The target was alkyltransferase-like protein 1 from Ustilaginomycotina.

Target sequence: MDAEVFHARVYDLVRDIPSGKVTTYGQIAKLAGYPRHARMVGAALKYLQDTTVPWQRVVGSGGVISERGDGGEGAAHQANLLRSEGVEVVPAQSDRGRWRVHSFAAYAWGT

Starting nanobody, numbered sequentially: QVQLVESGGGLVQAGGSLRLSCAASGYTPSIYVMGWFRQAPGKEREGVAAMFTDGDFTLYADSVKGRFTISRDKGKNTVYLQMDSLKPEDTATYYCAADYDDEGGRDYEQWGQGTQVTVSS

Predicted structure:
Amino acid sequence: MDAEVFHARVYDLVRDIPSGKVTTYGQIAKLAGYPRHARMVGAALKYLQDTTVPWQRVVGSGGVISERGDGGEGAAHQANLLRSEGVEVVPAQSDRGRWRVHSFAAYAWGT
Amino acid sequence: QVQLVESGGGLVQAGGSLRLSCAASGYTPSIYVMGWFRQAPGKEREGVAAMFTDGDFTLYADSVKGRFTISRDKGKNTVYLQMDSLKPEDTATYYCAADYDDEGGRDYEQWGQGTQVTVSS
């Protein structure tokens, strides 16, 4: 797999997500042609963030906003960005995250 | 729990080179990606380079392409960042990070404590 092609494809797909909509890491991986590579999508957005890429619009399965190793600051930032776009984000008590997109299907893009 | 230890930072003149190392130790089930971030004072932490263990797939920030090379020791959970043609703008604390999963499919993230790189003009 060509790293530059995969990275560029992921970022192009994420740029296509409209404001007020979300999708999952798995859906981006599927659209990129690598359906088993959801974790690589997550890492591409985490390790090399481009300020022109609306990374906040990509969330975990079921709308979960994943924890990060920064004491929750990044997850809270993502939640706030989504709220400013009109996406309802609520508390989640789960091992995967503190925040979740409410009624994920209502905001889903790319299906 | 995975522990990450960075080394190789220091003071270097512009145009010089440094080689950073990050060794993962402890119980290390399936490390999926290891990589480098950096943070200069007053700036947000930014990604520099990452290496995915599947196929040695690599990512680089545009600002370091052609100057930095990430590599790994396949027999160890160690990644290296060869930094050539260093510029004062590369001055930052460099952090190693690793993502891994367990048998339950849960993702885990670990960070090193950072190593200082200072590039003098």
């Amino acid at each position: 797999m060509d790293a530059e092609v995969f990275h560029a494809r992921v970022y192009d797909l994420v740029r296509d997500i409209p404001s007020g909509k979300v999708t999952t890491y798995g859906q981006i991986a599927k659209l990129a042609g690598y359906p088993r590579h959801a974790r690589m999508v997550g890492a591409a957005l985490k390790y090399l963030q481009d300020t022109t890429v609306p990374w906040q619009r990509v969330v975990g399965s079921g709308g979960v906003i994943s924890e990060r190793g920064d004491g929750g600051e990044g997850a809270a930032h993502q939640a706030n960005l989504l709220r400013s776009e009109g996406v309802e984000v609520v508390p989640a008590q789960s091992d995967r995250g503190r925040w979740r997109v409410h009624s994920f299907a209502a905001y889903a893009w790319g299906t | 729990q995975v522990q990450l230890v960075e080394s190789g930072g220091g003071l270097v003149q512009a145009g010089g080179s440094l080689r950073l190392s990050c060794a993962a130790s402890g119980y290390t089930p399936s490390i999926y990606v290891m990589g480098w971030f950096r943070q200069a004072p007053g700036k947000e932490r930014e990604g520099v380079a990452a290496m995915f263990t599947d196929g040695d797939f690599t990512l680089y920030a545009d600002s370091v392409k052609g100057r930095f090379t990430i590599s790994r020791d396949k027999g160890k959970n160690t990644v290296y960042l060869q930094m050539d043609s260093l510029k004062p703008e590369d001055t930052a604390t460099y952090y190693c990070a690793a993502d891994y999963d367990d048998e339950g499919g849960r993702d885990y993230e670990q960070w090193g404590q950072g190593t200082q790189v200072t590039v003098s003009s």

All structures and outcomes here were computed predictions, and binding was never measured.

## Trial 1: Positions 50 and 57

Given A50->G/F57->N, the model expected weaker binding than for the starting design. In the binder's CDR2, A50 had rested against target Y47, and F57 against target A3. Both swaps removed nonpolar surface, a plausible cost, but the variant could not be placed reliably.

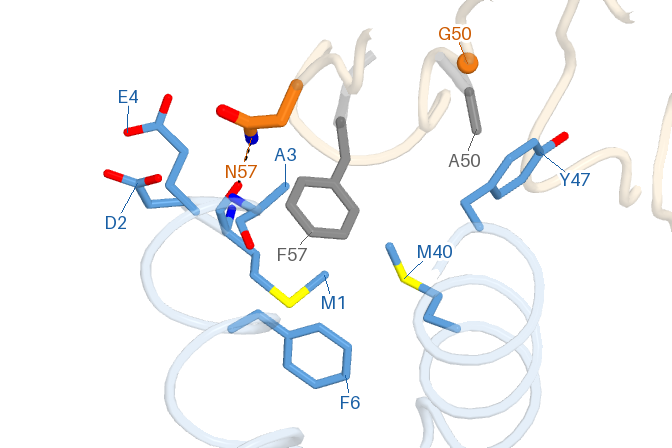
F57->N and A50->G near target A3, F6, M40 and Y47, with old side chains gray, new ones orange and target residues blue. In every panel, a dashed line is a polar contact in that particular model; the description keeps to bonds found in a majority of the models.

## Trial 2: Positions 32, 52 and 59

Predicted affinity for the Y32->H/F52->L/L59->S variant went down. Binder Y32 had touched target R39 and M40, F52 had covered M40 and A43, and L59 had grazed A44 and L48. With no dependable complex, the loss could not be traced to one swap.

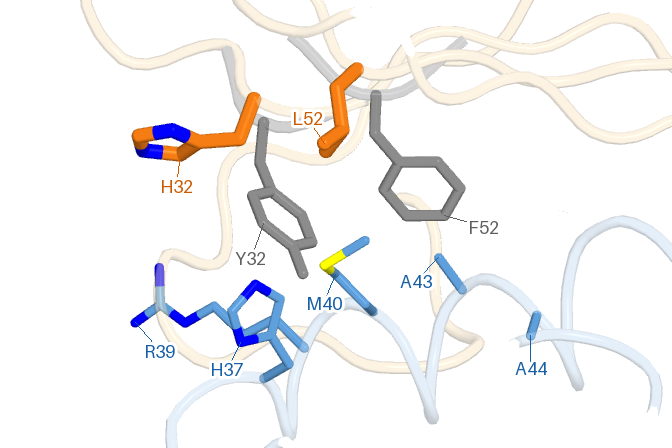
F52->L and Y32->H, overlaid on the earlier pose, near target R39, M40 and A43.

## Trial 3: Positions 57 and 109

With the binder carrying F57->W/E109->M, its affinity was predicted to rise sharply. The larger W57 kept target A3 and reached M1, F6 and M40. In CDR3, M109 gave up a salt bridge to target K46 and a hydrogen bond to the G69 backbone, lying against K46, Y47 and R68. Better nonpolar packing probably helped, at either site or both. This became the running best.

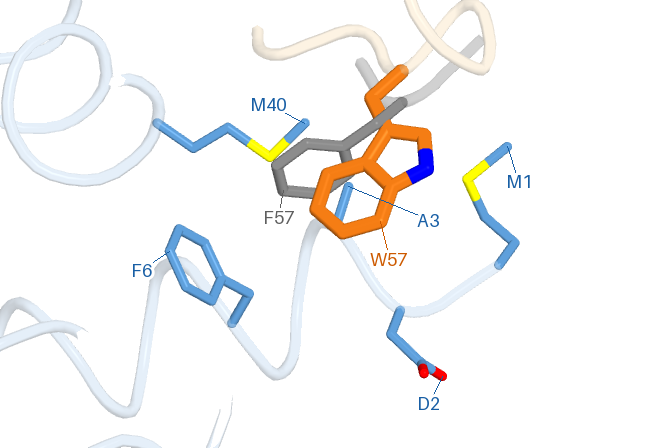
F57->W beside target M1, A3, F6 and M40.

## Trial 4: Position 106

Following R106->K, the binder was predicted to bind more strongly. Its CDR3 arginine had pressed against the target's similarly charged R96, whereas lysine met target D95 and hydrogen-bonded to its backbone. Relief of repulsion likely contributed, and the swap was kept.

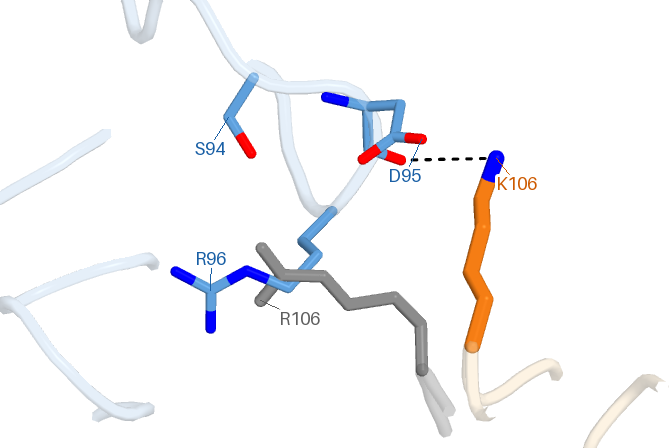
R106->K near target D95 and R96.

## Trial 5: Positions 99 and 109

Once D99->W/M109->E was made, the modelled grip was far looser than that of the running best. Binder D99 had formed a salt bridge with target K46, while M109 lay along K46 and R68. Disturbing both partners of K46 may have been costly, though no reliable structure emerged.

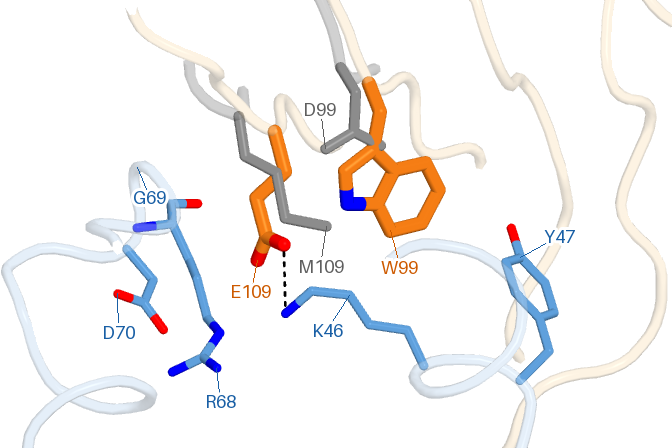
M109->E and D99->W around target K46, Y47 and R68.

## Trial 6: Position 101

D101->E yielded a binder predicted to grip about as firmly as the running best. Either acid at this CDR3 position lay against target R39 and formed a salt bridge, so the extra length seemed unimportant. The swap was set aside.

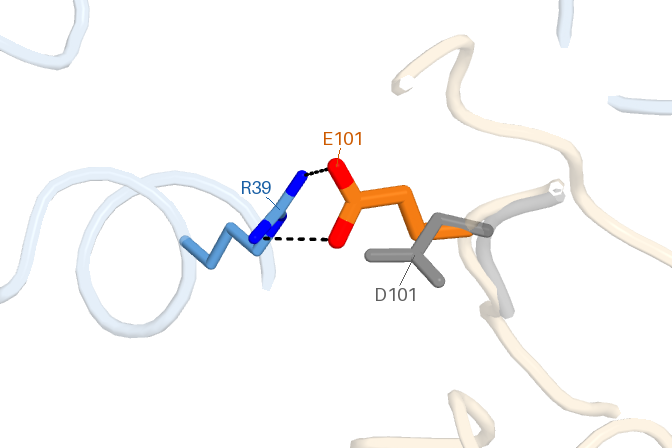
D101->E beside target R39.

## Trial 7: Positions 107 and 109

Given D107->W/M109->D, the model expected greatly diminished binding. The swaps removed binder D107's charge pairing with target R39 and the methionine lying against target K46 and R68. Either loss could have mattered, and the new contacts were too uncertain to read.

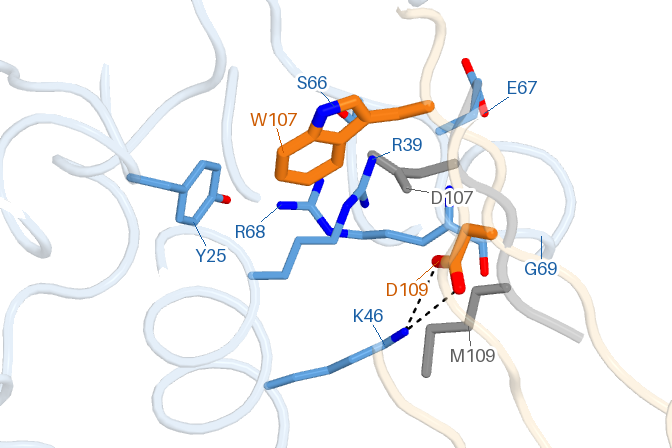
M109->D and D107->W near target R39, K46 and R68.

## Trial 8: Positions 55 and 101

Predicted affinity for the G55->F/D101->E variant went up. Binder G55 in CDR2 had made no lasting contact, but F55 settled against target H37 and M40. Nearby W57 gained target D2 and Y34 while losing M1. E101 retained the bridge to R39 and had been neutral alone, so the new ring probably supplied the gain. Both swaps were carried forward.

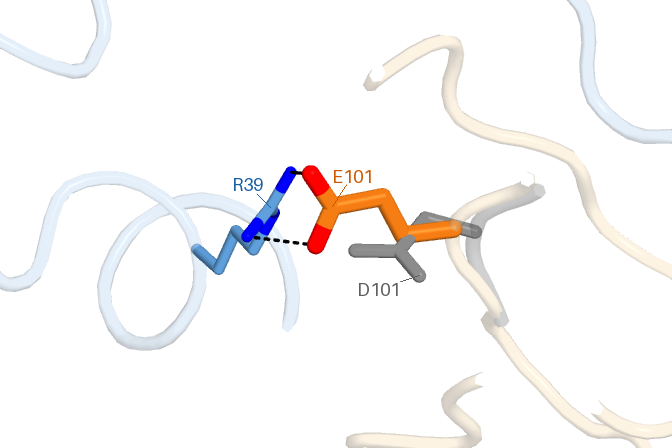
D101->E next to target R39.

## Trial 9: Positions 59 and 107

With L59->M/D107->E in the binder, affinity was expected to fall. M59 kept target H7 and A44 but exchanged Y47 for L48, and E107 still paired with target R39. Binder framework residues E46 and G47 lost hold of target Q49, possibly explaining the decline.

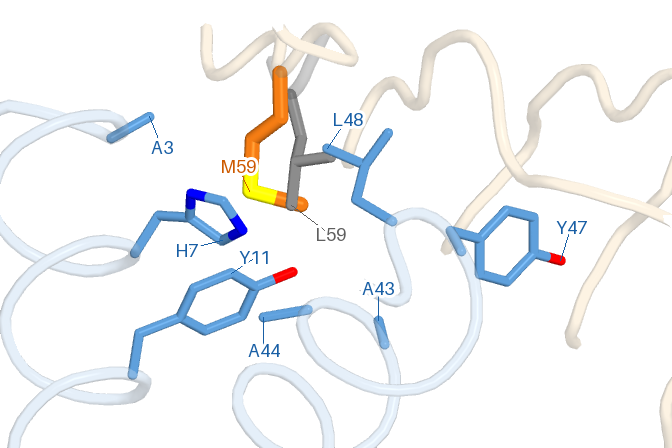
L59->M among target H7, A44, Y47 and L48.

## Trial 10: Position 32

Following Y32->F, modelled binding was about as strong as before. The CDR1 ring still leaned on target R39, suggesting that its hydroxyl was dispensable, although binder S63 lost a hydrogen bond to target Q49. The running best stood.

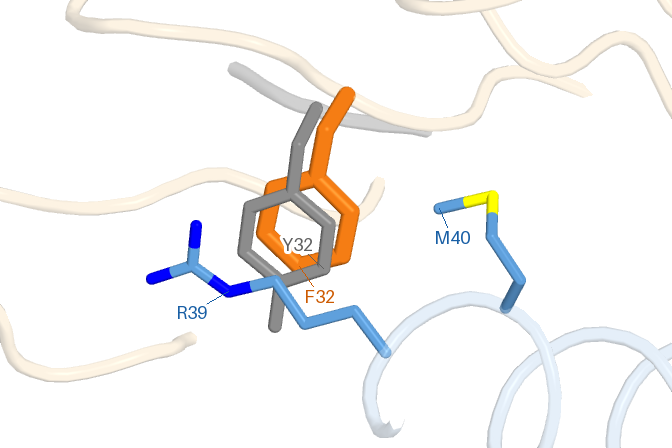
Y32->F near target R39 and M40.

## Trial 11: Position 109

Once M109->D was made, the binder was predicted to grip far more loosely than the running best. Aspartate formed a salt bridge with target K46 and a hydrogen bond to the G69 backbone, but surrendered methionine's packing against K46 and R68. Binder W111 also lost its hydrogen bond to the R68 backbone. Covering the long hydrocarbon stems of these basic residues apparently mattered more here than matching their charge.

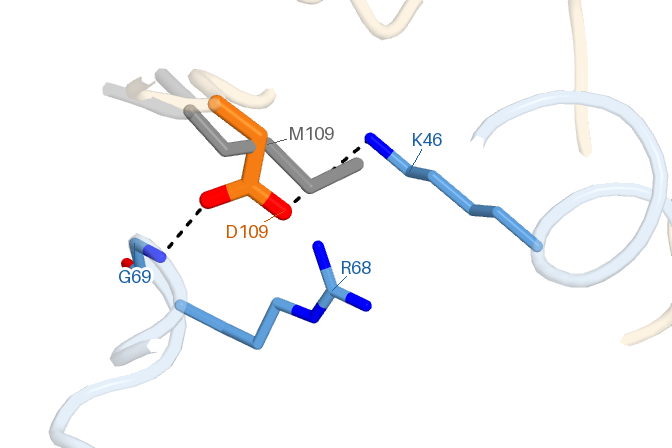
M109->D beside target K46, R68 and G69.

## Trial 12: Positions 50 and 107

A50->R/D107->N yielded a much weaker predicted grip than the running best. No trustworthy arrangement emerged. Arginine may have crowded target Y47, where the small A50 had fitted, while asparagine lacked the charge that D107 had offered target R39.

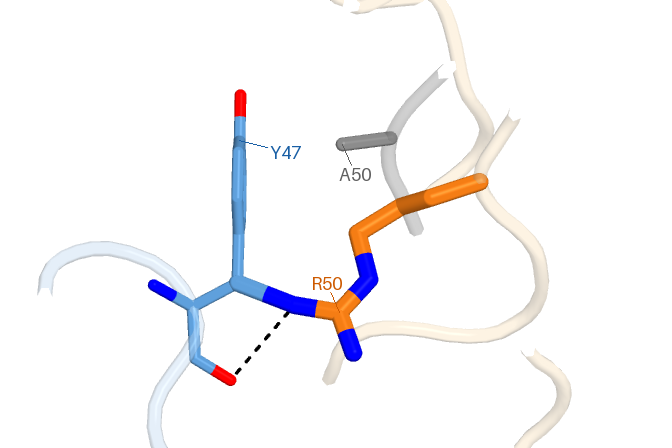
A50->R beside target Y47.

## Trial 13: Positions 32, 35 and 55

Given Y32->P/G35->R/F55->H, the model expected much poorer binding. The swaps replaced the binder's rings against target R39, H37 and M40, and added bulk where G35 in CDR1 had only brushed target Y47. The complex was too uncertain to separate these effects.

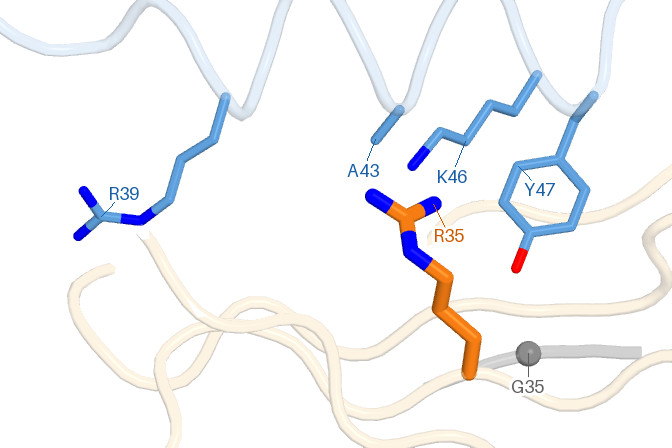
G35->R near target A43, K46 and Y47.

## Trial 14: Positions 32, 52 and 59

Predicted affinity for the Y32->F/F52->L/L59->I variant rose. Binder F32 still met target R39, and L52 still met M40 and A43. I59 kept target H7 but traded A44 and Y47 for A43, while binder D54 gained target M40. Since Y32->F had been neutral alone, a better CDR2 fit seemed likely, though neither swap there was isolated. All three entered the running best.

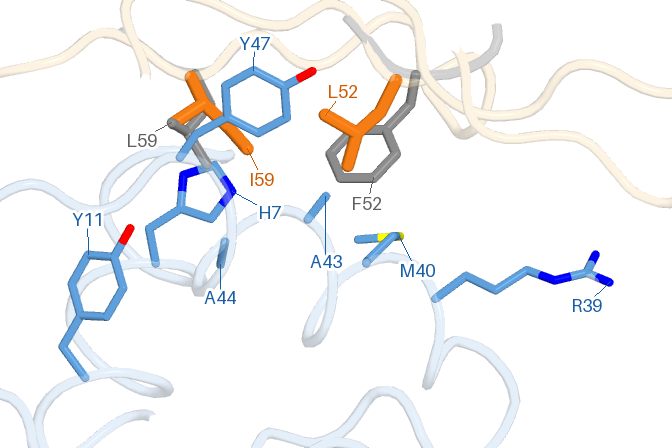
L59->I and F52->L near target H7, M40, A43 and A44.

## Trial 15: Positions 32, 54 and 109

With the binder carrying F32->G/D54->Y/M109->Q, computed affinity fell steeply. F32 had lain against target R39, D54 had hydrogen-bonded to target H37, and M109 had covered target K46 and R68. Without a credible new pose, the cause remained unresolved.

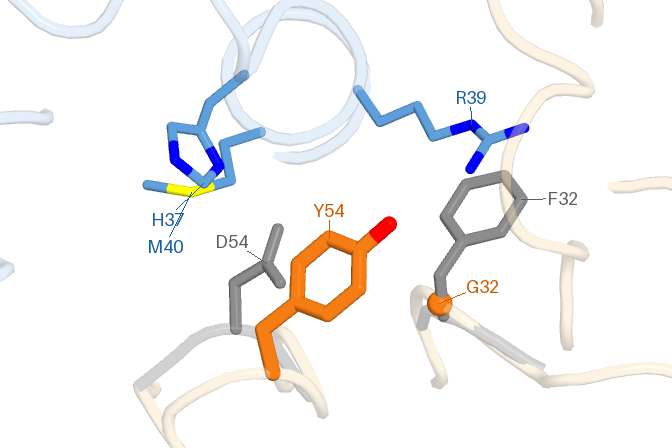
D54->Y and F32->G, overlaid on the earlier pose, near target H37, R39 and M40.

## Trial 16: Position 35

Following G35->A, the binder was predicted to bind far more weakly. Glycine had scarcely reached target Y47, so its contacts did not explain the loss, and the variant had no well-defined placement. Perhaps even a methyl group crowded Y47 or disturbed the binder's own packing.

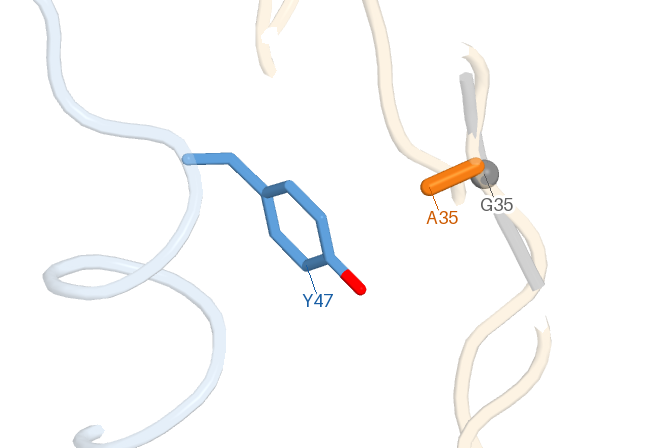
G35->A beside target Y47.

## Trial 17: Positions 32, 55 and 109

Once F32->Y/F55->D/M109->E was made, the expected grip was much looser than that of the running best. Y32 added a hydrogen bond to target R39 and E109 a salt bridge to target K46. However, methionine's packing against K46 vanished, and D55 retained target M40 but lost Y34 and H37. New polar bonds apparently could not repay the lost packing.

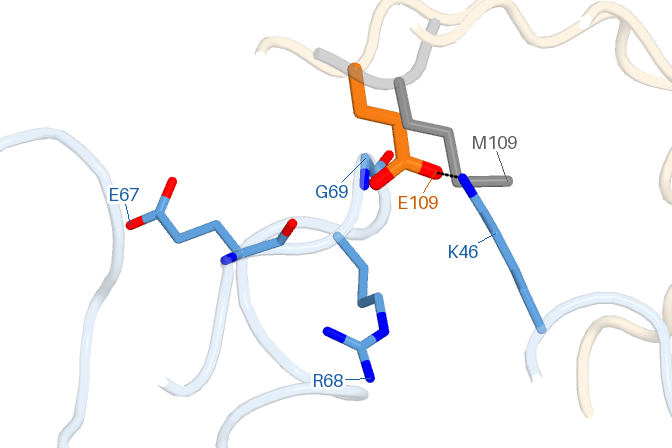
M109->E near target K46, R68 and G69.

## Trial 18: Positions 32 and 107

F32->L/D107->N yielded a binder predicted to grip far less firmly than the running best. L32 still touched target R39, but neutral N107 lost the salt bridge and hardly reached it. The missing charge was a likely cause, though losing the ring could also have contributed.

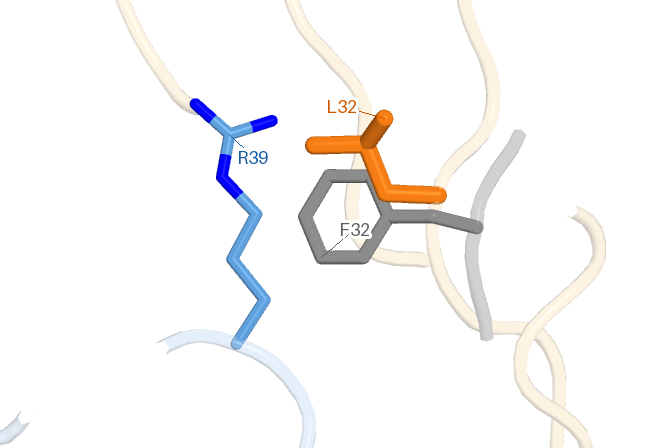
F32->L beside target R39.

## The overall best and the target's preferences

The design from trial 14 was the overall best, with a confidently modelled interface and far stronger predicted binding than the start. It carried Y32->F/F52->L/G55->F/F57->W/L59->I/D101->E/R106->K/E109->M.

Final sequence: QVQLVESGGGLVQAGGSLRLSCAASGYTPSIFVMGWFRQAPGKEREGVAAMLTDFDWTIYADSVKGRFTISRDKGKNTVYLQMDSLKPEDTATYYCAADYEDEGGKDYMQWGQGTQVTVSS

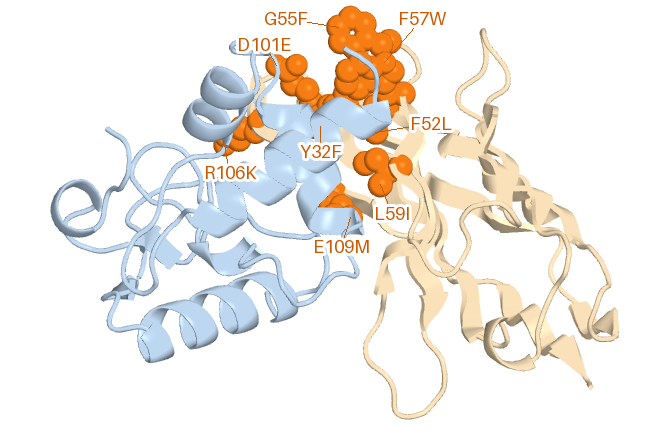
The whole final complex, with the target pale blue, the binder pale orange and side chains changed from the start as orange spheres.

The predictions favored a largely nonpolar CDR2. Large rings at binder positions 55 and 57 covered the target surface around F6, Y34, H37 and M40, with aliphatic L52 and I59 beside target A43. In CDR1, either phenylalanine or tyrosine at 32 suited target R39. Methionine at 109 was favored against target K46 and R68, and every variant that replaced it with an acid or amide fared far worse.

The favored design also kept binder acids at 101 and 107 for target R39 and at 99 for target K46, lysine at 106 for target D95, and framework hydrogen bonds to target Q49. The predictions argued against enlarging binder G35 near target Y47 or trading packing for charge at 109. Less directly, because those swaps came with others, they also argued against a bulky residue at 50, polar replacements at 55 or 57, and removing the acids at 99 or 107.